# Reshaping a nanobody against an Escherichia coli putative type VI secretion protein

Target sequence: MNIVECYMPVFKLISSVRVFPEEYSDYDSTRKNIINTVEEAVRNSEKMSLSDSELDAAFYAVIVMLDEAILCSELPCRKEWRDNLLQIKYFGHSTGGVEFFYKLDKVIESGSQAGWVFLLCLLLGFQR

Starting nanobody: QVQLQESGGGLVQAGGSLRLSCAASGHTSDFFAMGWFRQAPGKEREFVGAIRLFSGKTSYADSVKDRFTISRDNAKNTVYLEMNNLKPEDTAVYYCAANIRYQGGVTTEENYNYWGQGTQVTVSS

This is the structural model for those sequences.
Amino acid sequence: MNIVECYMPVFKLISSVRVFPEEYSDYDSTRKNIINTVEEAVRNSEKMSLSDSELDAAFYAVIVMLDEAILCSELPCRKEWRDNLLQIKYFGHSTGGVEFFYKLDKVIESGSQAGWVFLLCLLLGFQR
Amino acid sequence: QVQLQESGGGLVQAGGSLRLSCAASGHTSDFFAMGWFRQAPGKEREFVGAIRLFSGKTSYADSVKDRFTISRDNAKNTVYLEMNNLKPEDTAVYYCAANIRYQGGVTTEENYNYWGQGTQVTVSS
């Protein structure tokens, strides 16, 4: 199992949210589902023989992608999500696009497995 | 309010064993990792070991690897440091710490948000 496979449930869930936003109309249940799915993925990734740097980079990319994908979606609870960004929950601040691409460049440069996670996050989070 | 409370410190003979406890109270559901650091007199505080709370994965400083074991009791929000084959150079104040921001590694003290008051461990020859 690689780190991309650890996060695949998160990628599948956010894809479902984007395609079927009306099925995710309740904020509390949708947020709980997303957080539980992310944290299970994190738990599985931490069992791998990866550096803290690689684990942190993948998690960063996924959290940024989730916030972006939800805010750009047709999700009914977008306003509640905007007031409660995952980036704020996990990092204490929101991040800009420059930081995202800077981290991507470093991850690709090092040949880290986190690079594939970043690339999938670009495909899922930054397209309309 | 988050509070971390260490216990189990004391005086022990070289070659002996000691178990430290760190009980966490307050809003602990956001913890990513809990760690142990120590500071000997006149020295900088150094990493001892940590546990990632989602997976249970543990990490240790080379100086204590194979002698110290970290474990947890999820039901009581408590992390333990089992110290075996203790040496005089293990004498220090031991601090428990918790991290709620998933950024940076578990070995860097600047990444930890909450700290206990410390418990003294003294290893006599």

The target was a putative type VI secretion protein from Escherichia coli, possibly a single domain of it. Its largely helical site combined acidic residues (E39, E46, D52, D56) with hydrophobic and aromatic ones (V42, L55, F59, Y90, F91). The binder met it with CDR1 (D30, F32), CDR2 (R52, F54, S55) and CDR3 (R101, Y102, G104, V106).

Every structure and binding outcome here was computed, not measured. Residues are numbered sequentially along each chain, without an antibody scheme, and all swaps were in the binder.

## 1. F54R + R101Y

Binder F54 lay against target E39, V42 and R43, and binder R101 against target F91. The swaps were predicted to leave binding about the same, so the starting design stayed.

R54 formed a salt bridge with target E39 and Y101 reached target F91 and G92, but binder Y102 lost its contacts with target V42 and E46. Gains and losses may have cancelled.

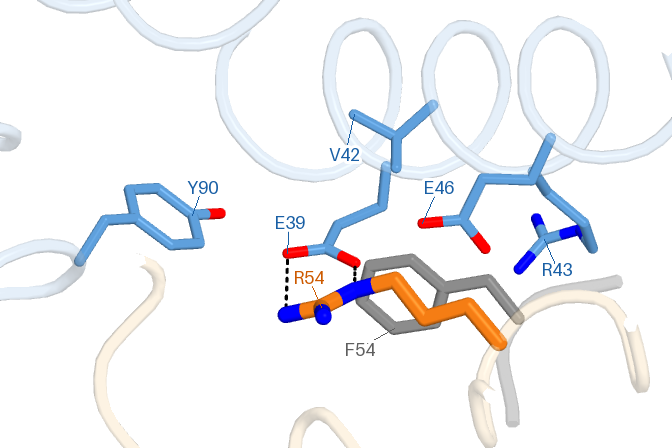
F54R near target E39, V42 and R43, with the old side chain gray, the new one orange and target residues blue. These views use one predicted model apiece and draw its polar contacts as dashes; the discussion ignores those that don't recur across predictions.

## 2. F54L + Q103S

This step replaced the same phenylalanine along with CDR3's Q103, which only grazed target D56, F91 and H93. Predicted recognition improved, and this became the best design so far.

L54 kept the contacts with target V42 and R43, including a backbone hydrogen bond, while S103 brushed target D52 and D56. An aromatic ring was apparently unnecessary at 54, though the contacts did not explain the gain.

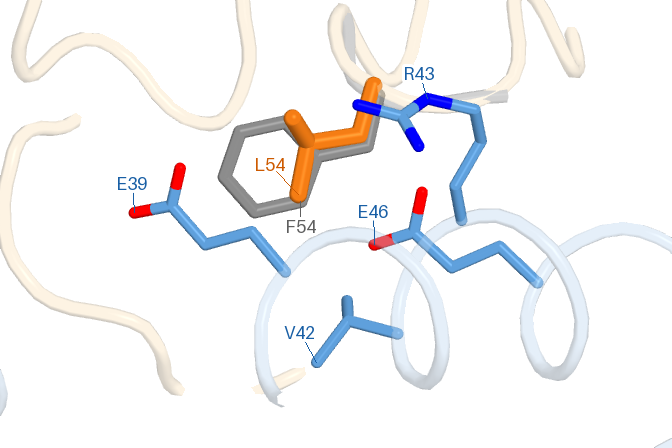
F54L beside target E39, V42, R43 and E46.

## 3. S55N + G104Y

Binder S55 hydrogen-bonded to target E46, and G104 skimmed target D52 and D56. With both swaps, the modelled complex was far less stable than the best design so far.

No reliable pose emerged, so there were no new contacts to read. Asparagine may have misplaced the hydrogen bond, or tyrosine may have overfilled the glycine's space.

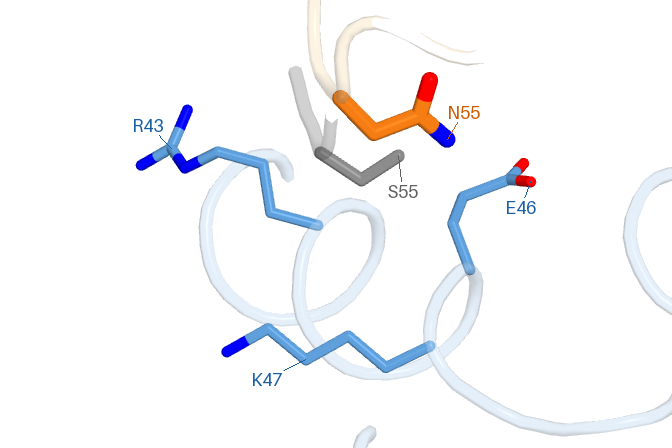
S55N beside target R43, E46 and K47.

## 4. R52A + Y102W

Binder R52 formed salt bridges with target E46 and D52. Y102 rested on target V42 and F59 and hydrogen-bonded to target E46 and the Y90 backbone. The swaps left a far weaker predicted binder and were dropped.

Its placement was uncertain. Alanine removed a positive charge and tryptophan a hydroxyl, so either could have loosened the hold on target E46.

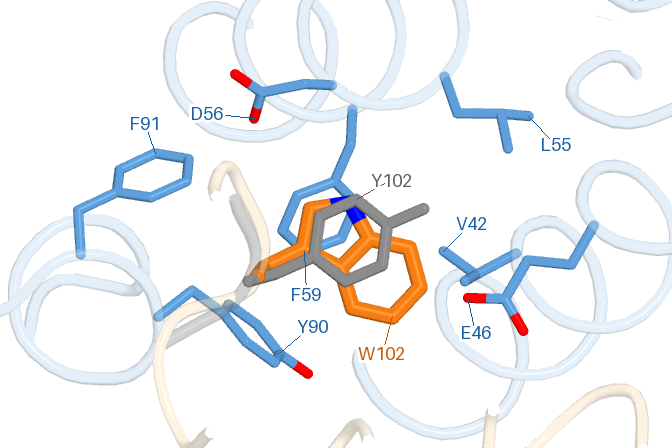
Y102W laid onto the earlier pose, among target V42, E46, F59 and Y90.

## 5. L54K + S55N

Binder L54 sat against target V42 and R43, next to S55 on target E46. This pair was flagged as probably far looser than the best design so far.

The binder found no dependable position. Lysine may have been repelled by target R43, but arginine had been tolerated there in step 1, which cast more suspicion on S55N.

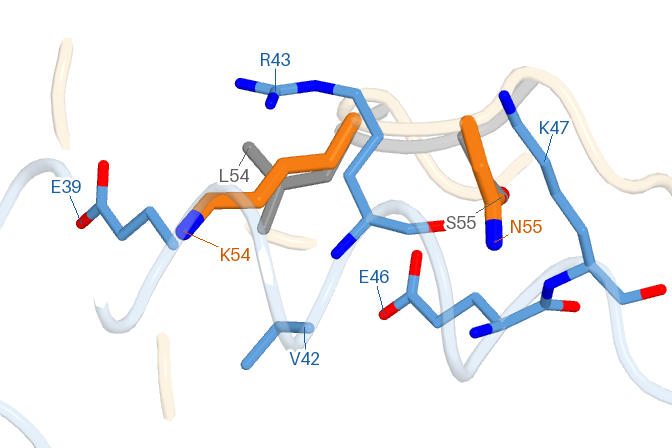
L54K + S55N laid onto the earlier pose, near target V42, R43 and E46.

## 6. S55T + S103T

Two serines each gained a methyl group: S55, bonded to target E46, and S103, at the edge of target D52 and D56. Predicted recognition deteriorated sharply, and neither swap was kept.

The pose was unresolved. Threonine retains a hydroxyl, so the likelier problem was its branch near the backbone, at either position.

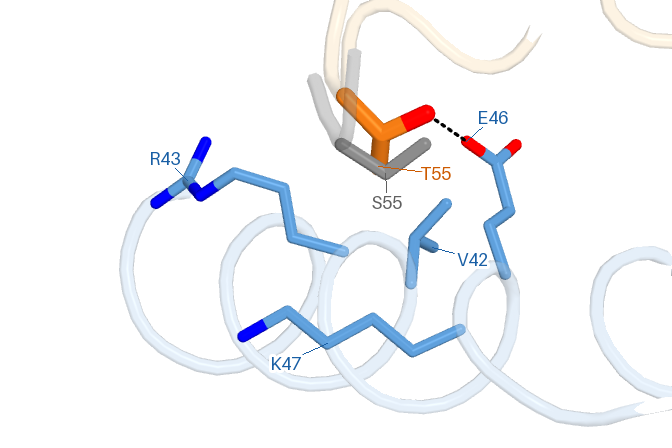
S55T beside target V42, R43, E46 and K47.

## 7. L54E + S55H

These swaps replaced the leucine on target V42 and R43 and the serine on target E46. The resulting complex was predicted to be much less stable, so the step 2 design stood.

No trustworthy structure was obtained. Glutamate plausibly suited this acidic surface poorly, and histidine may have been too bulky for serine's place.

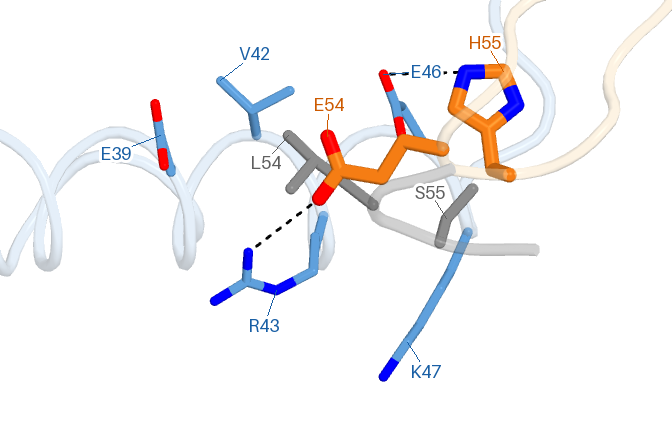
L54E + S55H near target E39, V42, R43 and E46.

## 8. S55L + S103L

Leucine replaced both S55, the partner of target E46, and S103, near target D52 and D56. That made a much weaker predicted binder than the best design so far.

It could not be placed reliably. Leucine's side chain cannot hydrogen-bond, and may have shielded target carboxylates from water without offering them a partner.

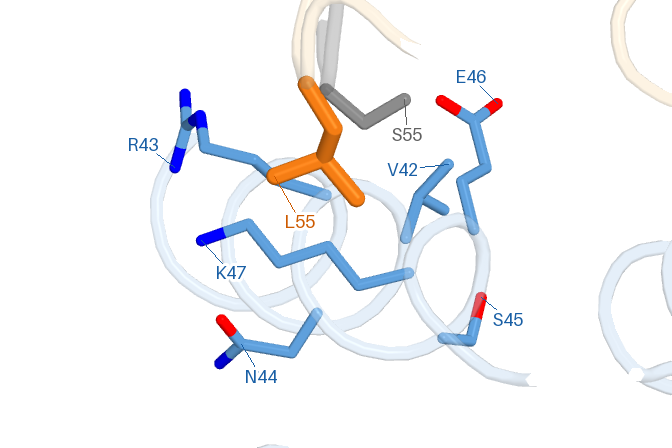
S55L laid onto the earlier pose, near target R43, E46 and K47.

## 9. G104A + G105H

Both CDR3 glycines made glancing contact with target D52, and G104 also with D56. The pair came out tighter in the prediction and was carried forward.

A104 nestled against target D52 and L55, its backbone bonding to D56. H105 lay on target D52 and S53 and also hydrogen-bonded to D56. Binder R101 gained bonds to the target backbone, while the salt bridges from binder D30 to target K89 and binder R52 to target E46 disappeared. The new side chains probably filled unused space and may have stiffened the loop, though neither could be credited alone.

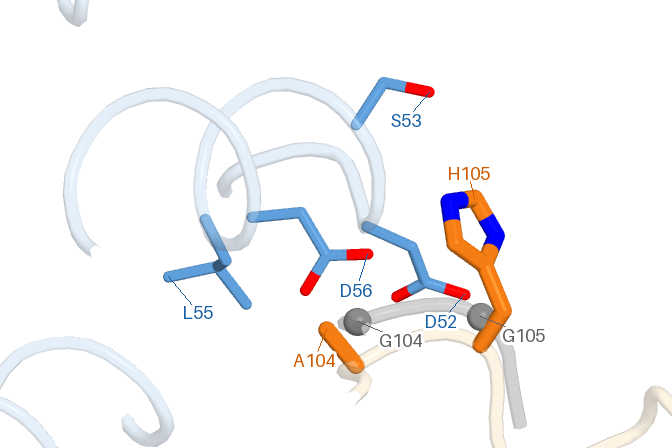
G104A + G105H against target D52, S53, L55 and D56.

## 10. S55F + Y102N

Binder S55 and Y102 both hydrogen-bonded to target E46, and the tyrosine also covered target V42 and F59. Predicted recognition fell far below that of the step 9 design.

No clear pose remained. Phenylalanine offered no hydroxyl, and asparagine was probably too short to do the tyrosine's work.

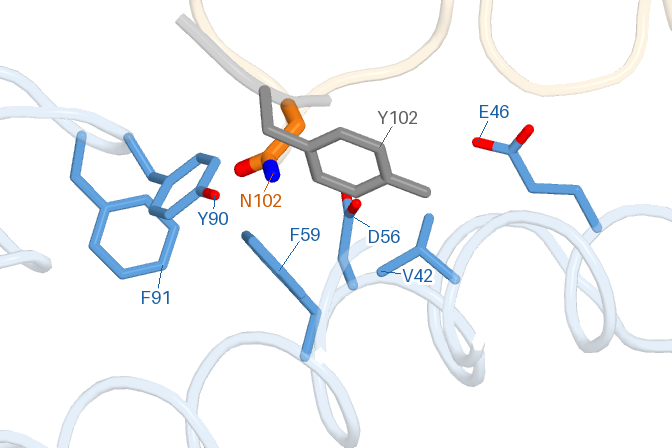
Y102N laid onto the earlier pose, among target V42, E46, F59 and Y90.

## 11. R101S + A104I

Binder R101 stretched along target Y90, F91 and G92 and bonded to the I88 and K89 backbone. A104 touched target D52 and L55. With both replaced, the computed complex was far less stable and was set aside.

Its geometry was uncertain. Serine may have given up too much contact, or isoleucine may have crowded the target helix.

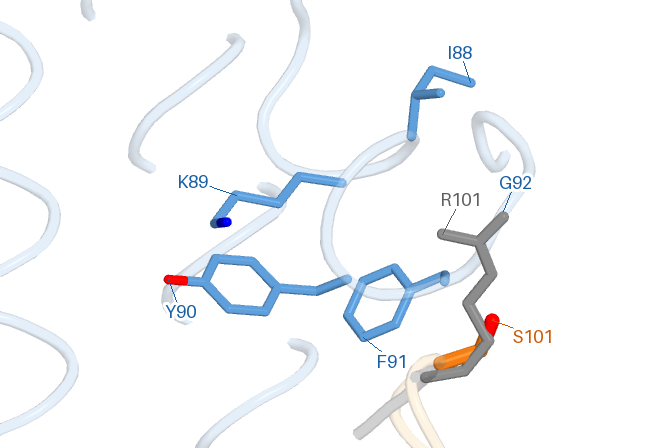
R101S beside target I88, K89, Y90, F91 and G92.

## 12. R52Y + S103N

Binder R52 leaned on target E46 and paired with D52, while S103 scarcely reached target D56. The swaps produced a far weaker predicted binder and were discarded.

There was no firm pose to inspect. Losing the salt bridge seemed a likely cause, although S103N could have contributed.

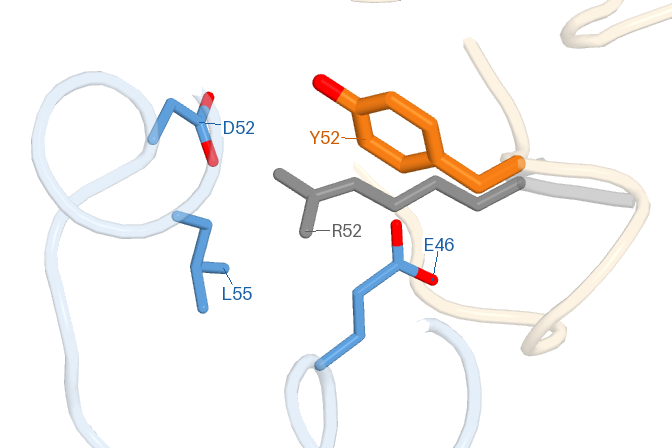
R52Y beside target E46, D52 and L55.

## 13. R52T + Y102D

This step replaced the arginine paired with target D52 and the tyrosine spanning target V42, E46 and F59. It was flagged as probably much looser than the best design so far.

The binding mode was unresolved. Removing a positive charge while adding a negative one likely worked against the acidic site, as may the loss of the ring.

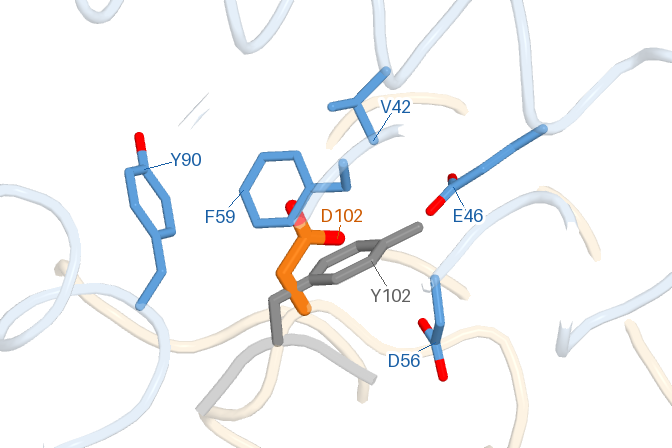
Y102D laid onto the earlier pose, among target V42, E46, D56 and F59.

## 14. L54E + S55R

Binder L54 now rested on target E39 and V42, and S55 on target R43 and E46. Modelled recognition deteriorated greatly, and the step 9 design remained.

No convincing pose appeared. Arginine could in principle pair with target E46, but its length, or repulsion between E54 and target E39, may have outweighed that.

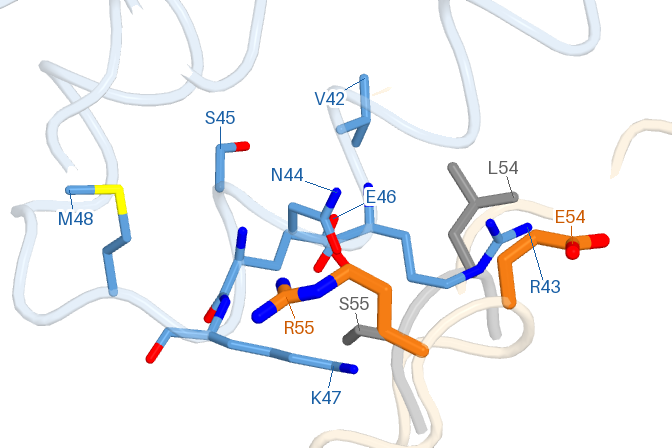
L54E + S55R laid onto the earlier pose, near target V42, R43, E46 and K47.

## 15. R52K + S55W

Binder R52 and S55 both contacted target E46, with the arginine also bridging to target D52. Once swapped, they gave a far less stable predicted complex and were not kept.

Placement was again unreliable. Lysine preserved the charge, so tryptophan's bulk or the loss of arginine's broad hydrogen-bonding tip were the likelier causes.

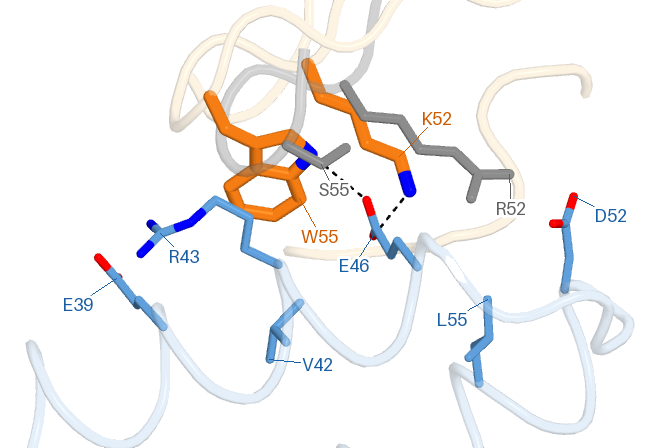
R52K + S55W near target R43, E46, D52 and L55.

## 16. R101Y + T107S

Binder R101 ran along target I88 through G92, whereas T107 had no consistent target contact. The swaps left a stronger predicted binder, which became the best design so far.

Y101 gave up the backbone hydrogen bonds but still lay on target Y90, F91 and G92, and S107 had no regular partner. A ring may have suited this aromatic patch better. Still, R101Y was never tested alone, and had brought no net gain alongside F54R in step 1.

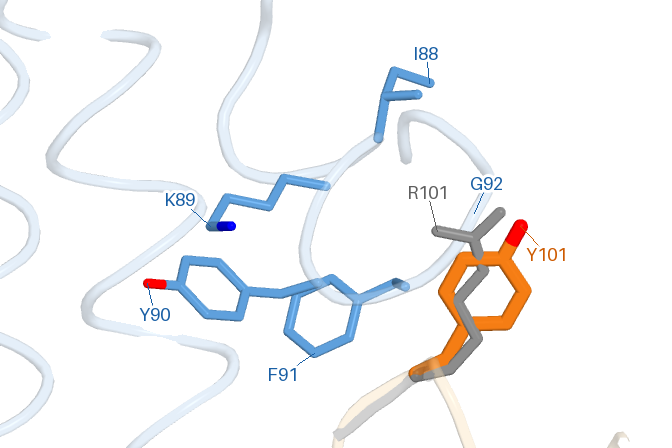
R101Y beside target I88, K89, Y90, F91 and G92.

## 17. F32L + Y101A

Binder F32 and Y101 both pressed on target Y90, with the tyrosine extending to F91 and G92. The variant was predicted to be far looser than the step 16 design.

It had no well-defined pose. Removing both rings probably left the aromatic patch poorly covered.

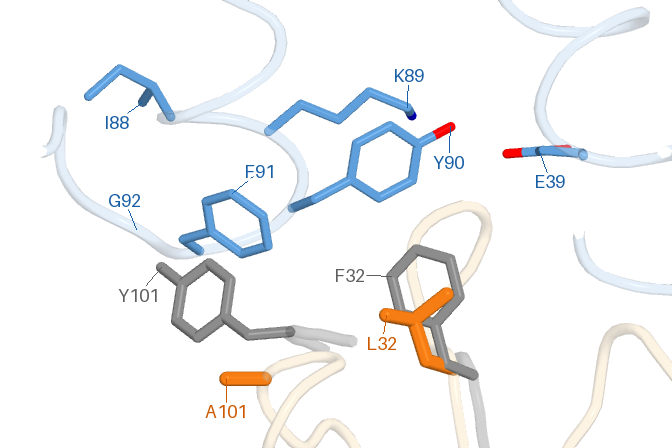
F32L + Y101A near target K89, Y90, F91 and G92.

## 18. L54Y + Y101K

Binder L54 contacted target E39 and V42, and Y101 covered target Y90 through G92. Predicted recognition deteriorated, and the swaps were dropped.

Y54 touched target E39, V42 and R43 and hydrogen-bonded to E39. However, K101 hardly reached the aromatic patch, and binder Y102 lost its bond to target E46. Those losses plausibly outweighed the new bond.

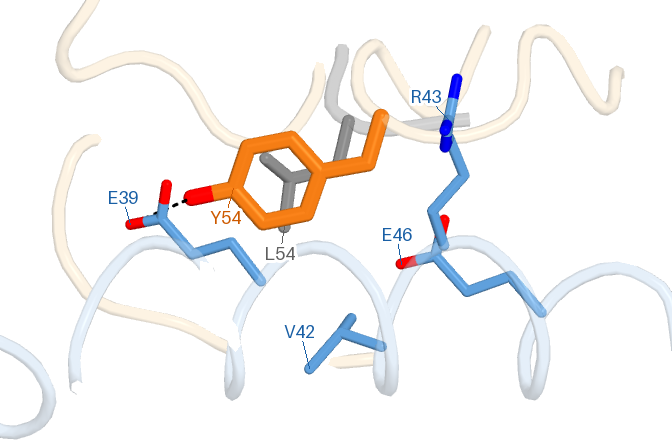
L54Y beside target E39, V42, R43 and E46.

## What this target wants from a binder

The best design overall came from step 16. It carried F54L + R101Y + Q103S + G104A + G105H + T107S and was predicted to bind far better than the start, with a confidently modelled interface.

Final nanobody: QVQLQESGGGLVQAGGSLRLSCAASGHTSDFFAMGWFRQAPGKEREFVGAIRLLSGKTSYADSVKDRFTISRDNAKNTVYLEMNNLKPEDTAVYYCAANIYYSAHVSTEENYNYWGQGTQVTVSS

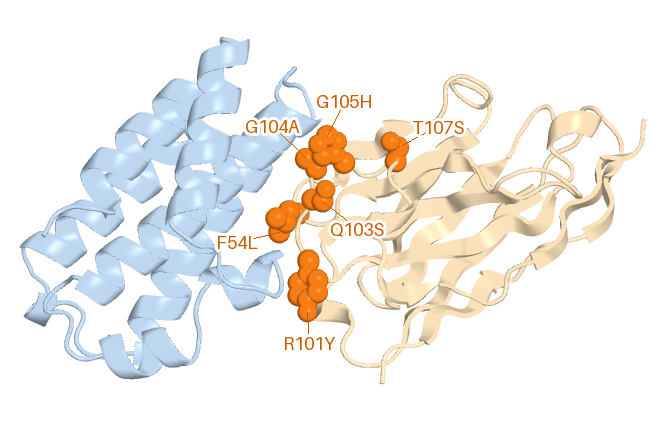
The whole final complex, with the target pale blue, the binder pale orange and side chains that differ from the start as orange spheres.

Because swaps always came in pairs, preferences at single positions remain inferences. Around target E46 and D52, the predictions favored keeping binder R52 for its salt bridge, S55 for its small hydroxyl side chain, and Y102 for its hydrogen bonds and its ring over target V42 and F59. Every variant that changed one of these fared far worse.

Elsewhere, they favored aromatic rings at binder 32 and 101 against the target's Y90 region, and leucine at 54 against target V42. Along target D52 to D56, they favored serine at binder 103, alanine at 104 and a hydrogen-bonding histidine at 105. They argued against anything larger than serine at 55, bulky side chains at 104, small ones at 101, and negative charge at 54 or 102.